Side-chain replacements in a nanobody against a bacterial SET domain protein

The starting design is a nanobody that sits against a bacterial SET domain-containing protein, mainly through its CDR3 loop.

Target sequence: MKTDKVVIKQSDIHGKGVFATRDFKAGEIILQWDKSVILSDVEFERLSDNEKQYVNFMEGVHVYMQEPEKYVNHSSNPNTIAKQFCDIATRDIKEGEEITSNYDEV

Starting nanobody: QVQLQESGGGLVQAGGSLRLSCAASGSISSNVNMGWYRQAPGKQRELVAVIQGDYIYYADSVKGRFTISRDNAKNTVYLQMDSLRPEDTAVYYCNAQNVRRAGNQYWGQGTQVTVSS

Predicted complex (target, then binder):
């Protein structure tokens, strides 16, 4: 999958990954999440552990991630932060760089 | 790993107030979902309130009566419960939950709130 901002490719981190197709500056929105699939608390709790890994919890709602945001991989030194249902660059990102987020902020 | 400790529960008459506290063992990013859940006997645990950064969410059943807040300097989240009703009787749990991988979360041990009529 490729958009005007990102492409899905094989990742050196894990499985598929999301990669920048151009340069971005800090503060730019890299991905705006597709919110078409919102799960209730009950629906979320019934998911398998494997499926739960694709769910983001923000602003009181469980969002089941779609492509391409579904494939954003973890880094303890990420280049984005999840905010306002978006992945937002925390630093300048060069074309070809993998887009990453910190899954373990607790 | 973070540890969460609730306090402030107890017995209160209907119409009364309680303030719950949840102290975290270390600093938690403001981007982490900090929340309160409750579970009444024989019922499923339900979300009561969540604070994440500047965003605050309340369940419809508690809007206008409960207030969530956090003091980052003390690593503590509060739930002010006003106009309490018998149906608010439950064990209240503090929760810390990452945005991504929503199943990656941490729970306190719970504090009992009992509202008598």
């Amino acid at each position: 999958m490729k958009t005007d901002k990102v492409v899905i490719k094989q990742s050196d981190i894990h499985g598929k990954g999301v990669f920048a197709t151009r340069d971005f500056k800090a503060g730019e929105i890299i991905l705006q999440w597709d919110k078409s699939v919102i799960l209730s608390d009950v629906e979320f709790e019934r998911l398998s552990d494997n499926e739960k890994q694709y769910v983001n919890f923000m602003e009181g709602v469980h969002v089941y991630m779609q492509e391409p945001e579904k494939y954003v991989n973890h880094s303890s030194n990420p280049n984005t932060i999840a905010k306002q249902f978006c992945d937002i660059a925390t630093r300048d990102i060069k074309e070809g760089e993998e887009i990453t987020s910190n899954y373990d902020e607790v | 790993q973070v540890q969460l400790q609730e306090s402030g529960g107890g017995l209160v008459q209907a119409g009364g107030s309680l303030r719950l506290s949840c102290a975290a063992s270390g600093s938690i990013s403001s981007n982490v979902n900090m929340g309160w859940y409750r579970q009444a006997p024989g019922k499923q645990r339900e979300l009561v309130a969540v604070i994440q950064g500047d965003y605050i969410y309340y369940a419809d059943s508690v809007k206008g009566r409960f207030t969530i807040s956090r003091d980052n300097a003390k690593n503590t989240v509060y739930l002010q419960m006003d106009s309490l009703r018998p149906e608010d009787t439950a064990v209240y749990y503090c929760n810390a939950q990452n945005v991504r991988r929503a199943g990656n979360q941490y729970w306190g041990q719970g504090t009992q709130v009992t509202v008598s009529s």

Numbering is sequential along each chain, not by an antibody scheme. All structures and binding effects described here are computed predictions; none has been measured.

CDR3 makes backbone hydrogen bonds with the target strand bearing Val55 and Phe57, and also grips the target's tail, Tyr103 to Val106. CDR1 touches that tail and target Ile81, while CDR2 reaches target Glu59. Each round makes a replacement in the incumbent, the best design so far, and is judged against it.

The first round is Y106P, in CDR3, where the tyrosine rests against target Val106. The modelled interaction gets much weaker, and no reliable pose emerges. Proline removes the aromatic ring and constrains the backbone, and either could unsettle the base of the loop.

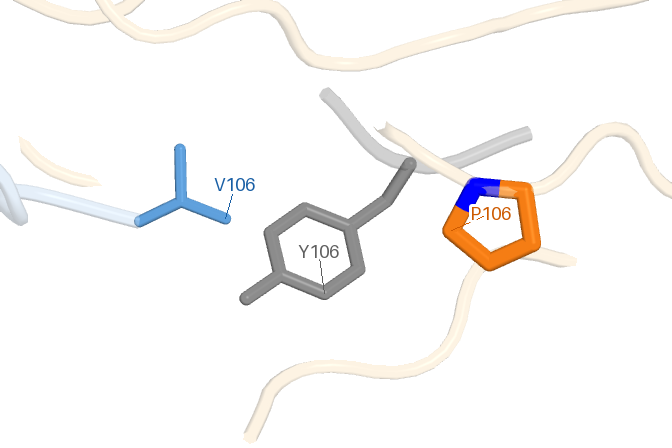
Y106P overlaid on the earlier pose near target Val106, with the old side chain gray, the new one orange and target residues blue. These views use one predicted model apiece and draw its polar contacts as dashes; the text follows the consensus of the predictions, so the two can differ.

Q97W replaces a CDR3 glutamine that lies against target Phe57. This greatly weakens the modelled interaction, leaving the binder's placement uncertain. Tryptophan's broad, fused rings may be hard to accommodate here, though that is only a guess without a dependable structure.

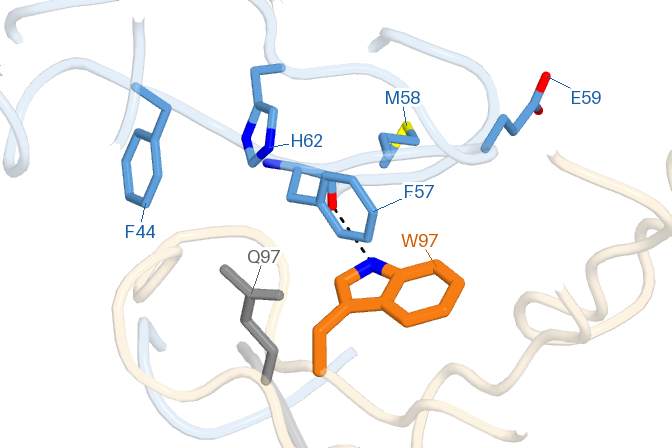
Q97W with target Phe57, Met58, Glu59 and His62.

N98I alters the CDR3 asparagine that hydrogen-bonds to the backbone of target Tyr103, Glu105 and Val106. The modelled interaction is far weaker. Isoleucine still nestles against the tail, but its hydrocarbon side chain cannot form those bonds. The polar amide seems to supply something that packing alone does not.

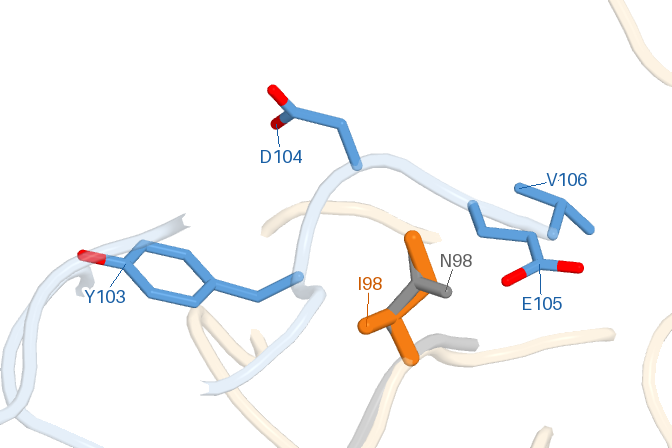
N98I beside the target's tail, Tyr103 to Val106.

Next comes V50D, at a CDR2 valine touching target Phe57. The modelled interaction weakens sharply. The aspartate forms a salt bridge with target Lys83, but the binder shifts and its Asn31 loses hold of target Ile81 and Ala82. The new charge pair apparently fails to repay the lost nonpolar contact and the displacement.

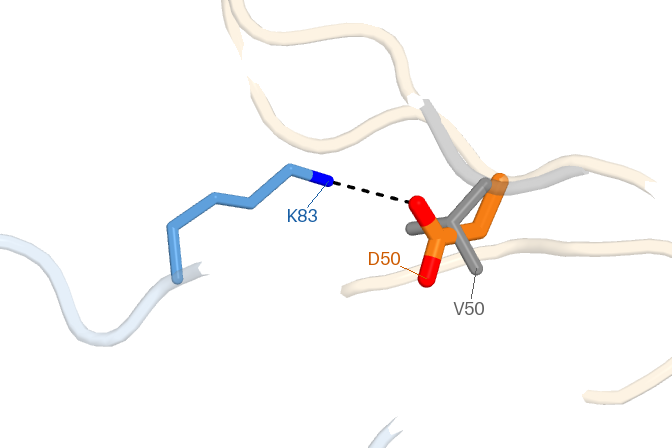
V50D and target Lys83, with the old binder overlaid on the new pose.

In Q52M, the outgoing CDR2 glutamine hydrogen-bonds to the backbone of target Glu59. The result is a much weaker modelled interaction, with no trustworthy pose. Methionine has similar length but no amide, so polarity may matter at this position.

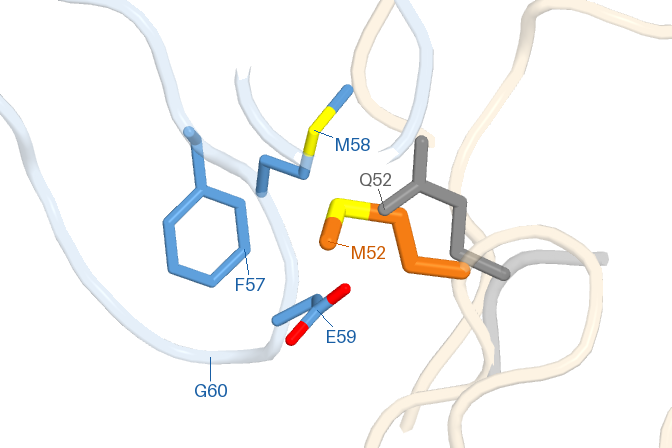
Q52M overlaid on the earlier pose near target Phe57 through Gly60.

A102Y changes a CDR3 alanine that tucks against target Phe44 and Val55 and shares a backbone hydrogen bond with the latter. The modelled interaction gets weaker. The tyrosine makes no consistent contact with the target, which suggests that it cannot fit where the methyl group sat.

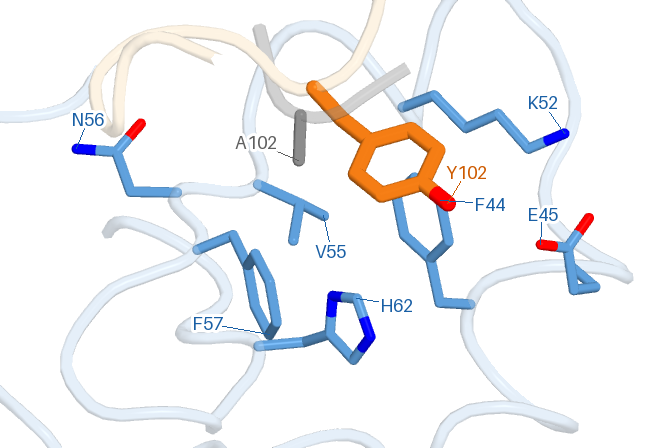
A102Y among target Phe44, Val55, Phe57 and their neighbors.

N33R takes up the CDR1 asparagine that touches target Phe57 and hydrogen-bonds to its backbone. The modelled interaction becomes considerably weaker. Arginine reaches a salt bridge with target Asp41 and lies against Phe57 and His62, but the backbone bond goes, as do binder Asn31's contacts with target Ile81 and Ala82. The longer side chain probably pulls CDR1 out of place.

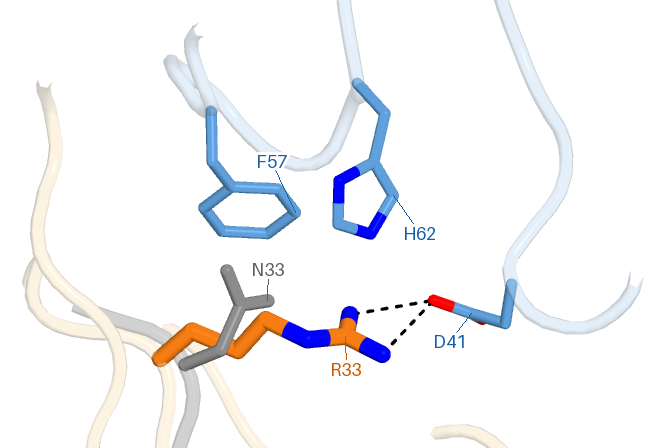
N33R with target Asp41, Phe57 and His62, the old binder overlaid on the new pose.

R100Y replaces a CDR3 arginine that forms a salt bridge with target Asp87, hydrogen-bonds to the backbone of Glu69 and leans on Val72 and Tyr103. A weaker modelled interaction follows. Tyrosine hydrogen-bonds to target Asp87 and finds packing partners that include Asn56 and Ala82. Being neutral, however, it cannot restore the charge pairing, a likely cause of the decline.

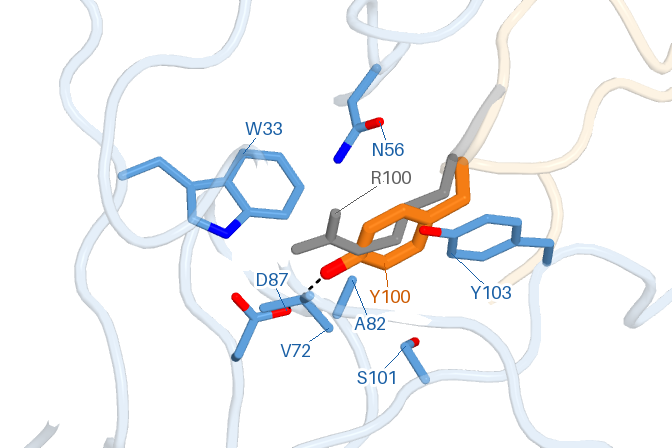
R100Y with target Asn56, Ala82, Asp87, Tyr103 and nearby residues.

Y106F removes the hydroxyl from the binder tyrosine resting on target Val106. The modelled interaction is about the same, and the incumbent stays. Phenylalanine keeps that contact, although some hydrogen bonds change elsewhere. Set beside the proline result, this suggests that the ring or an ordinary backbone matters more than the hydroxyl.

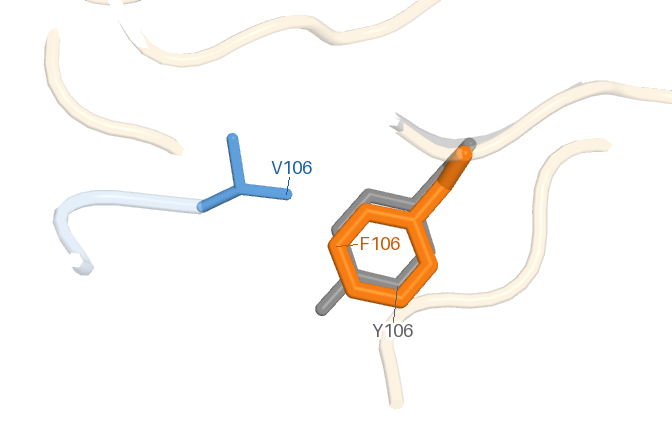
Y106F next to target Val106.

N98L returns to the binder asparagine that bonds to the backbone of the target's tail. The modelled interaction weakens. Leucine touches target Asp104 and Val106 without hydrogen-bonding, and neighboring binder Arg100 loses its bond to target Glu69. Leucine costs less than isoleucine did, but both point to a need for the amide.

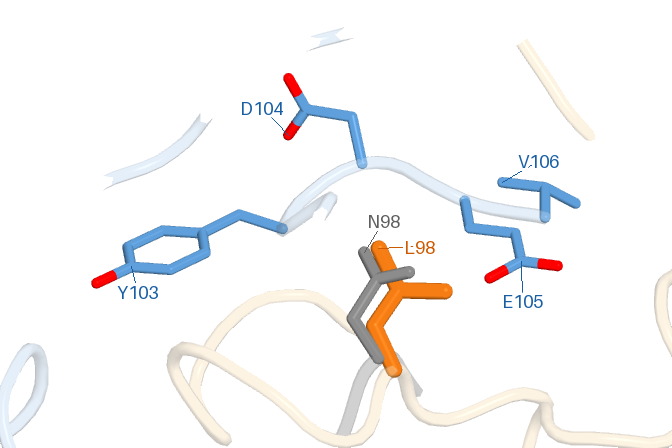
N98L alongside target Tyr103, Asp104, Glu105 and Val106.

V32A trims a CDR1 valine in contact with target Glu105 and Val106. The modelled interaction comes out weaker. Alanine reaches only target Val106, and binder Asn98 loses its hydrogen bond to target Glu105. Valine's bulk may help position the tail for CDR3.

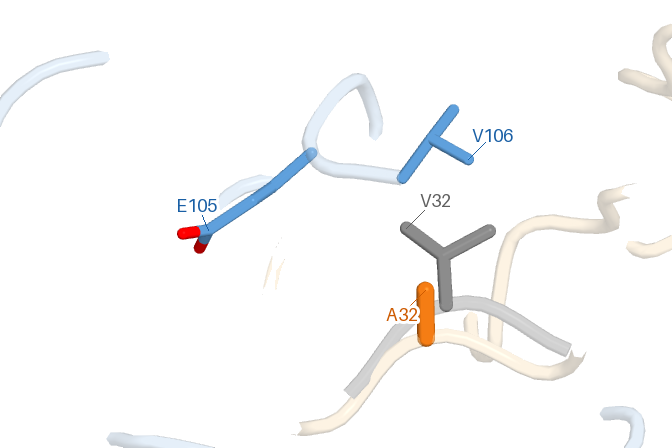
V32A facing target Glu105 and Val106.

Y57F concerns a CDR2 tyrosine that only grazes target Gly60. The modelled interaction is essentially unchanged, and the replacement is not kept. Phenylalanine has no lasting contact with the target, so the hydroxyl appears to contribute little in this pose.

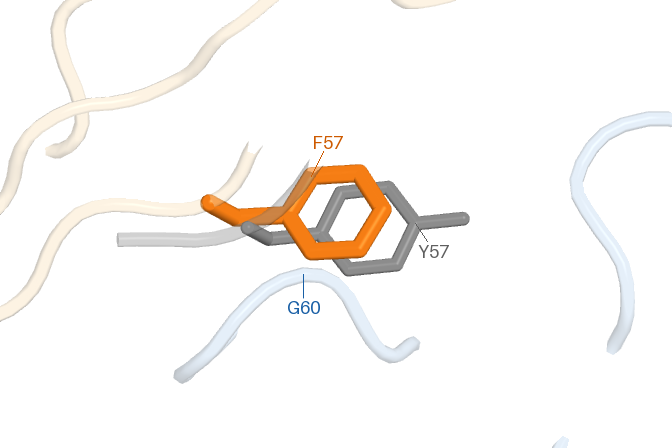
Y57F near target Gly60.

G103A adds a methyl group to a CDR3 glycine that scarcely brushes target Phe44 and Lys52. The modelled interaction gets stronger, and this design becomes the incumbent. Alanine settles against target Lys52, and binder Arg100 gains contact with target Trp33, though binder Arg101 gives up its backbone bond to target Val55. The methyl may fill a small gap while making the loop less flexible.

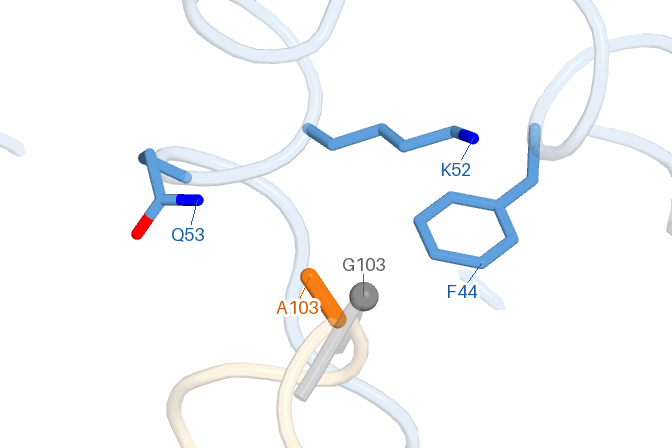
G103A with target Phe44, Lys52 and Gln53.

With G103A in place, Y55L replaces a CDR2 tyrosine that lies on target Glu59 and hydrogen-bonds to its backbone. The modelled interaction holds roughly steady, so the incumbent stands. Leucine hardly reaches target Glu59 or Gln84, but binder Tyr57 now touches Glu59, which may compensate.

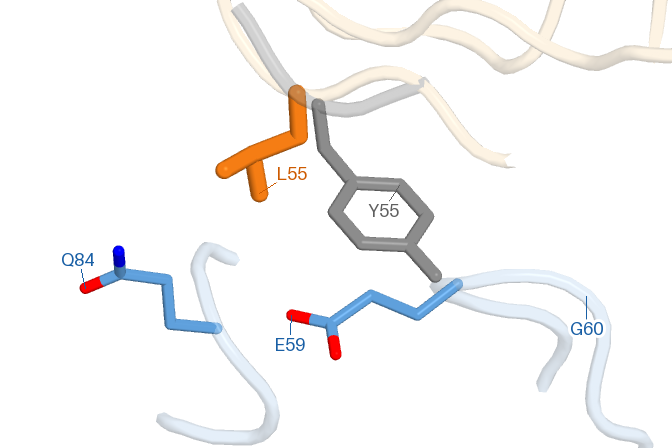
Y55L near target Glu59, Gly60 and Gln84.

Y55W puts a larger ring system in place of the same tyrosine beside target Glu59. Here the modelled interaction gets much weaker. Tryptophan still touches and hydrogen-bonds to Glu59, so the local contacts do not explain the loss. Farther off, binder Asn98 and Arg100 lose contact with target Tyr103 and Trp33 respectively, hinting that the extra bulk disturbs how CDR3 sits.

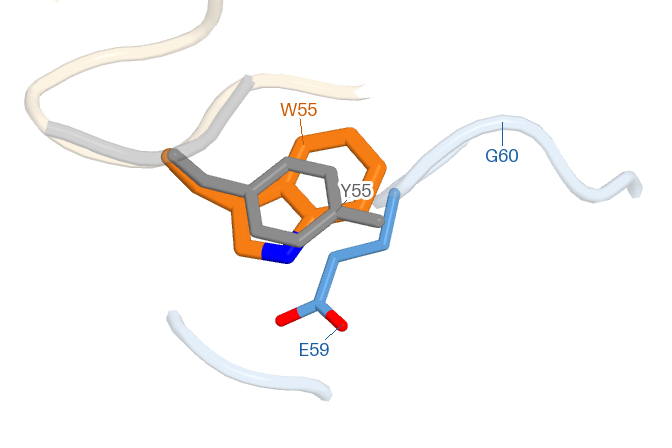
Y55W beside target Glu59 and Gly60.

Q97Y revisits the CDR3 glutamine lying against target Phe57. The modelled interaction strengthens, giving a new incumbent that carries Q97Y/G103A. Tyrosine packs against target Phe57 and Met58 and hydrogen-bonds to the backbone of Glu59. The binder shifts, bringing its framework residues Tyr37 and Leu47 onto target Gly60 and Glu59, while CDR1 gives up some contacts. A single ring tipped with a hydroxyl seems to suit this site better than tryptophan, although tryptophan was tried without G103A.

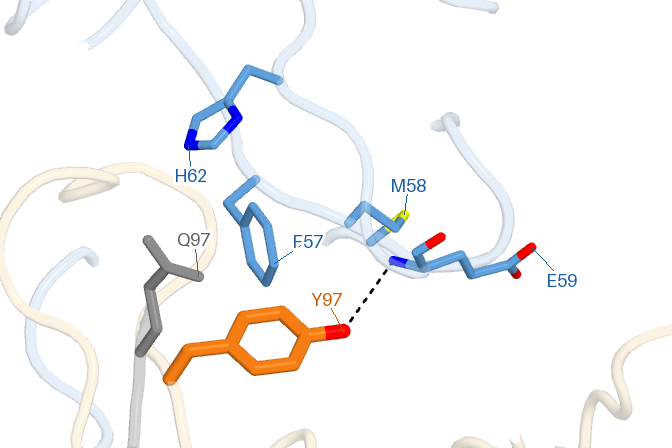
Q97Y with target Phe57, Met58, Glu59 and His62.

R101F replaces a CDR3 arginine that, in this incumbent, lies along target Tyr103 and Asp104 and forms a salt bridge with the latter. The modelled interaction is greatly weakened. Phenylalanine only skims target Tyr103, and binder Asn98 loses its hold on target Asp104 and Val106. The charge pair probably helps keep the tail in place.

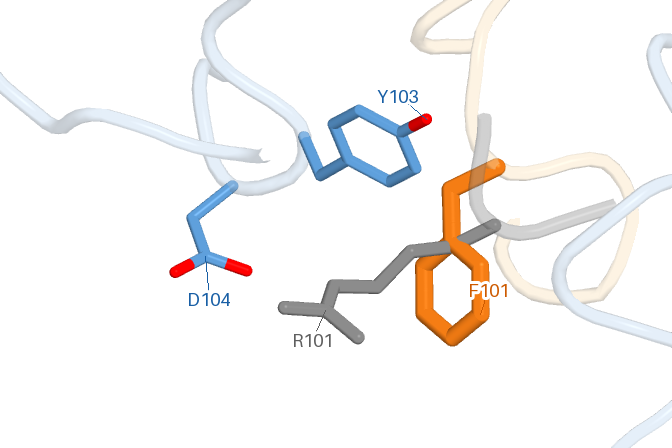
R101F beside target Tyr103 and Asp104.

A102L enlarges the binder alanine seated against target Phe44 and Val55. The modelled interaction gets far weaker, and no convincing pose is found. Together with the tyrosine result, this suggests that space is tight even for a side chain whose nonpolar character suits its neighbors.

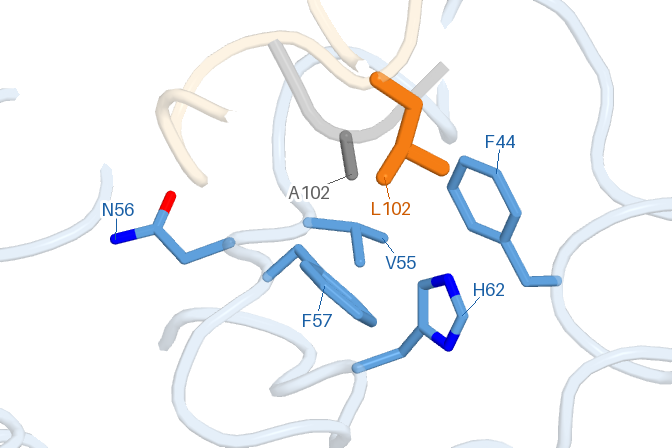
A102L overlaid on the earlier pose near target Phe44, Val55 and Phe57.

The best design overall is Q97Y/G103A. Its modelled interaction is much stronger than that of the starting design, and its interface is predicted with confidence.

Final nanobody: QVQLQESGGGLVQAGGSLRLSCAASGSISSNVNMGWYRQAPGKQRELVAVIQGDYIYYADSVKGRFTISRDNAKNTVYLQMDSLRPEDTAVYYCNAYNVRRAANQYWGQGTQVTVSS

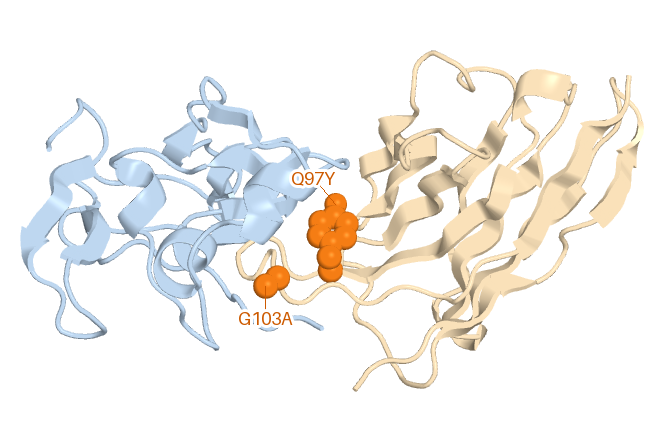
The final complex, with the target pale blue, the binder pale orange and the Q97Y/G103A side chains as orange spheres.

For this target, the predictions favor an interface carried by CDR3. They favor tyrosine at binder position 97, against target Phe57 and Met58, and asparagine at 98 to bond with the tail's backbone. Binder Val99, never varied, pairs its backbone with target Phe57. Arginines are preferred at 100 and 101, meeting target Asp87 and Asp104. Alanine suits both 102 and 103, which end up against target Phe44, and either tyrosine or phenylalanine serves at 106. Outside CDR3, the models prefer the binder's original Val32, Asn33, Val50 and Gln52, while tolerating leucine at 55 and phenylalanine at 57.

The predictions argue against bulk at binder position 102, tryptophan at 55 or 97, proline at 106, and trading the amide at 98 or either of those arginines for a hydrophobic or aromatic side chain. They also discourage new salt bridges that come at the expense of established contacts.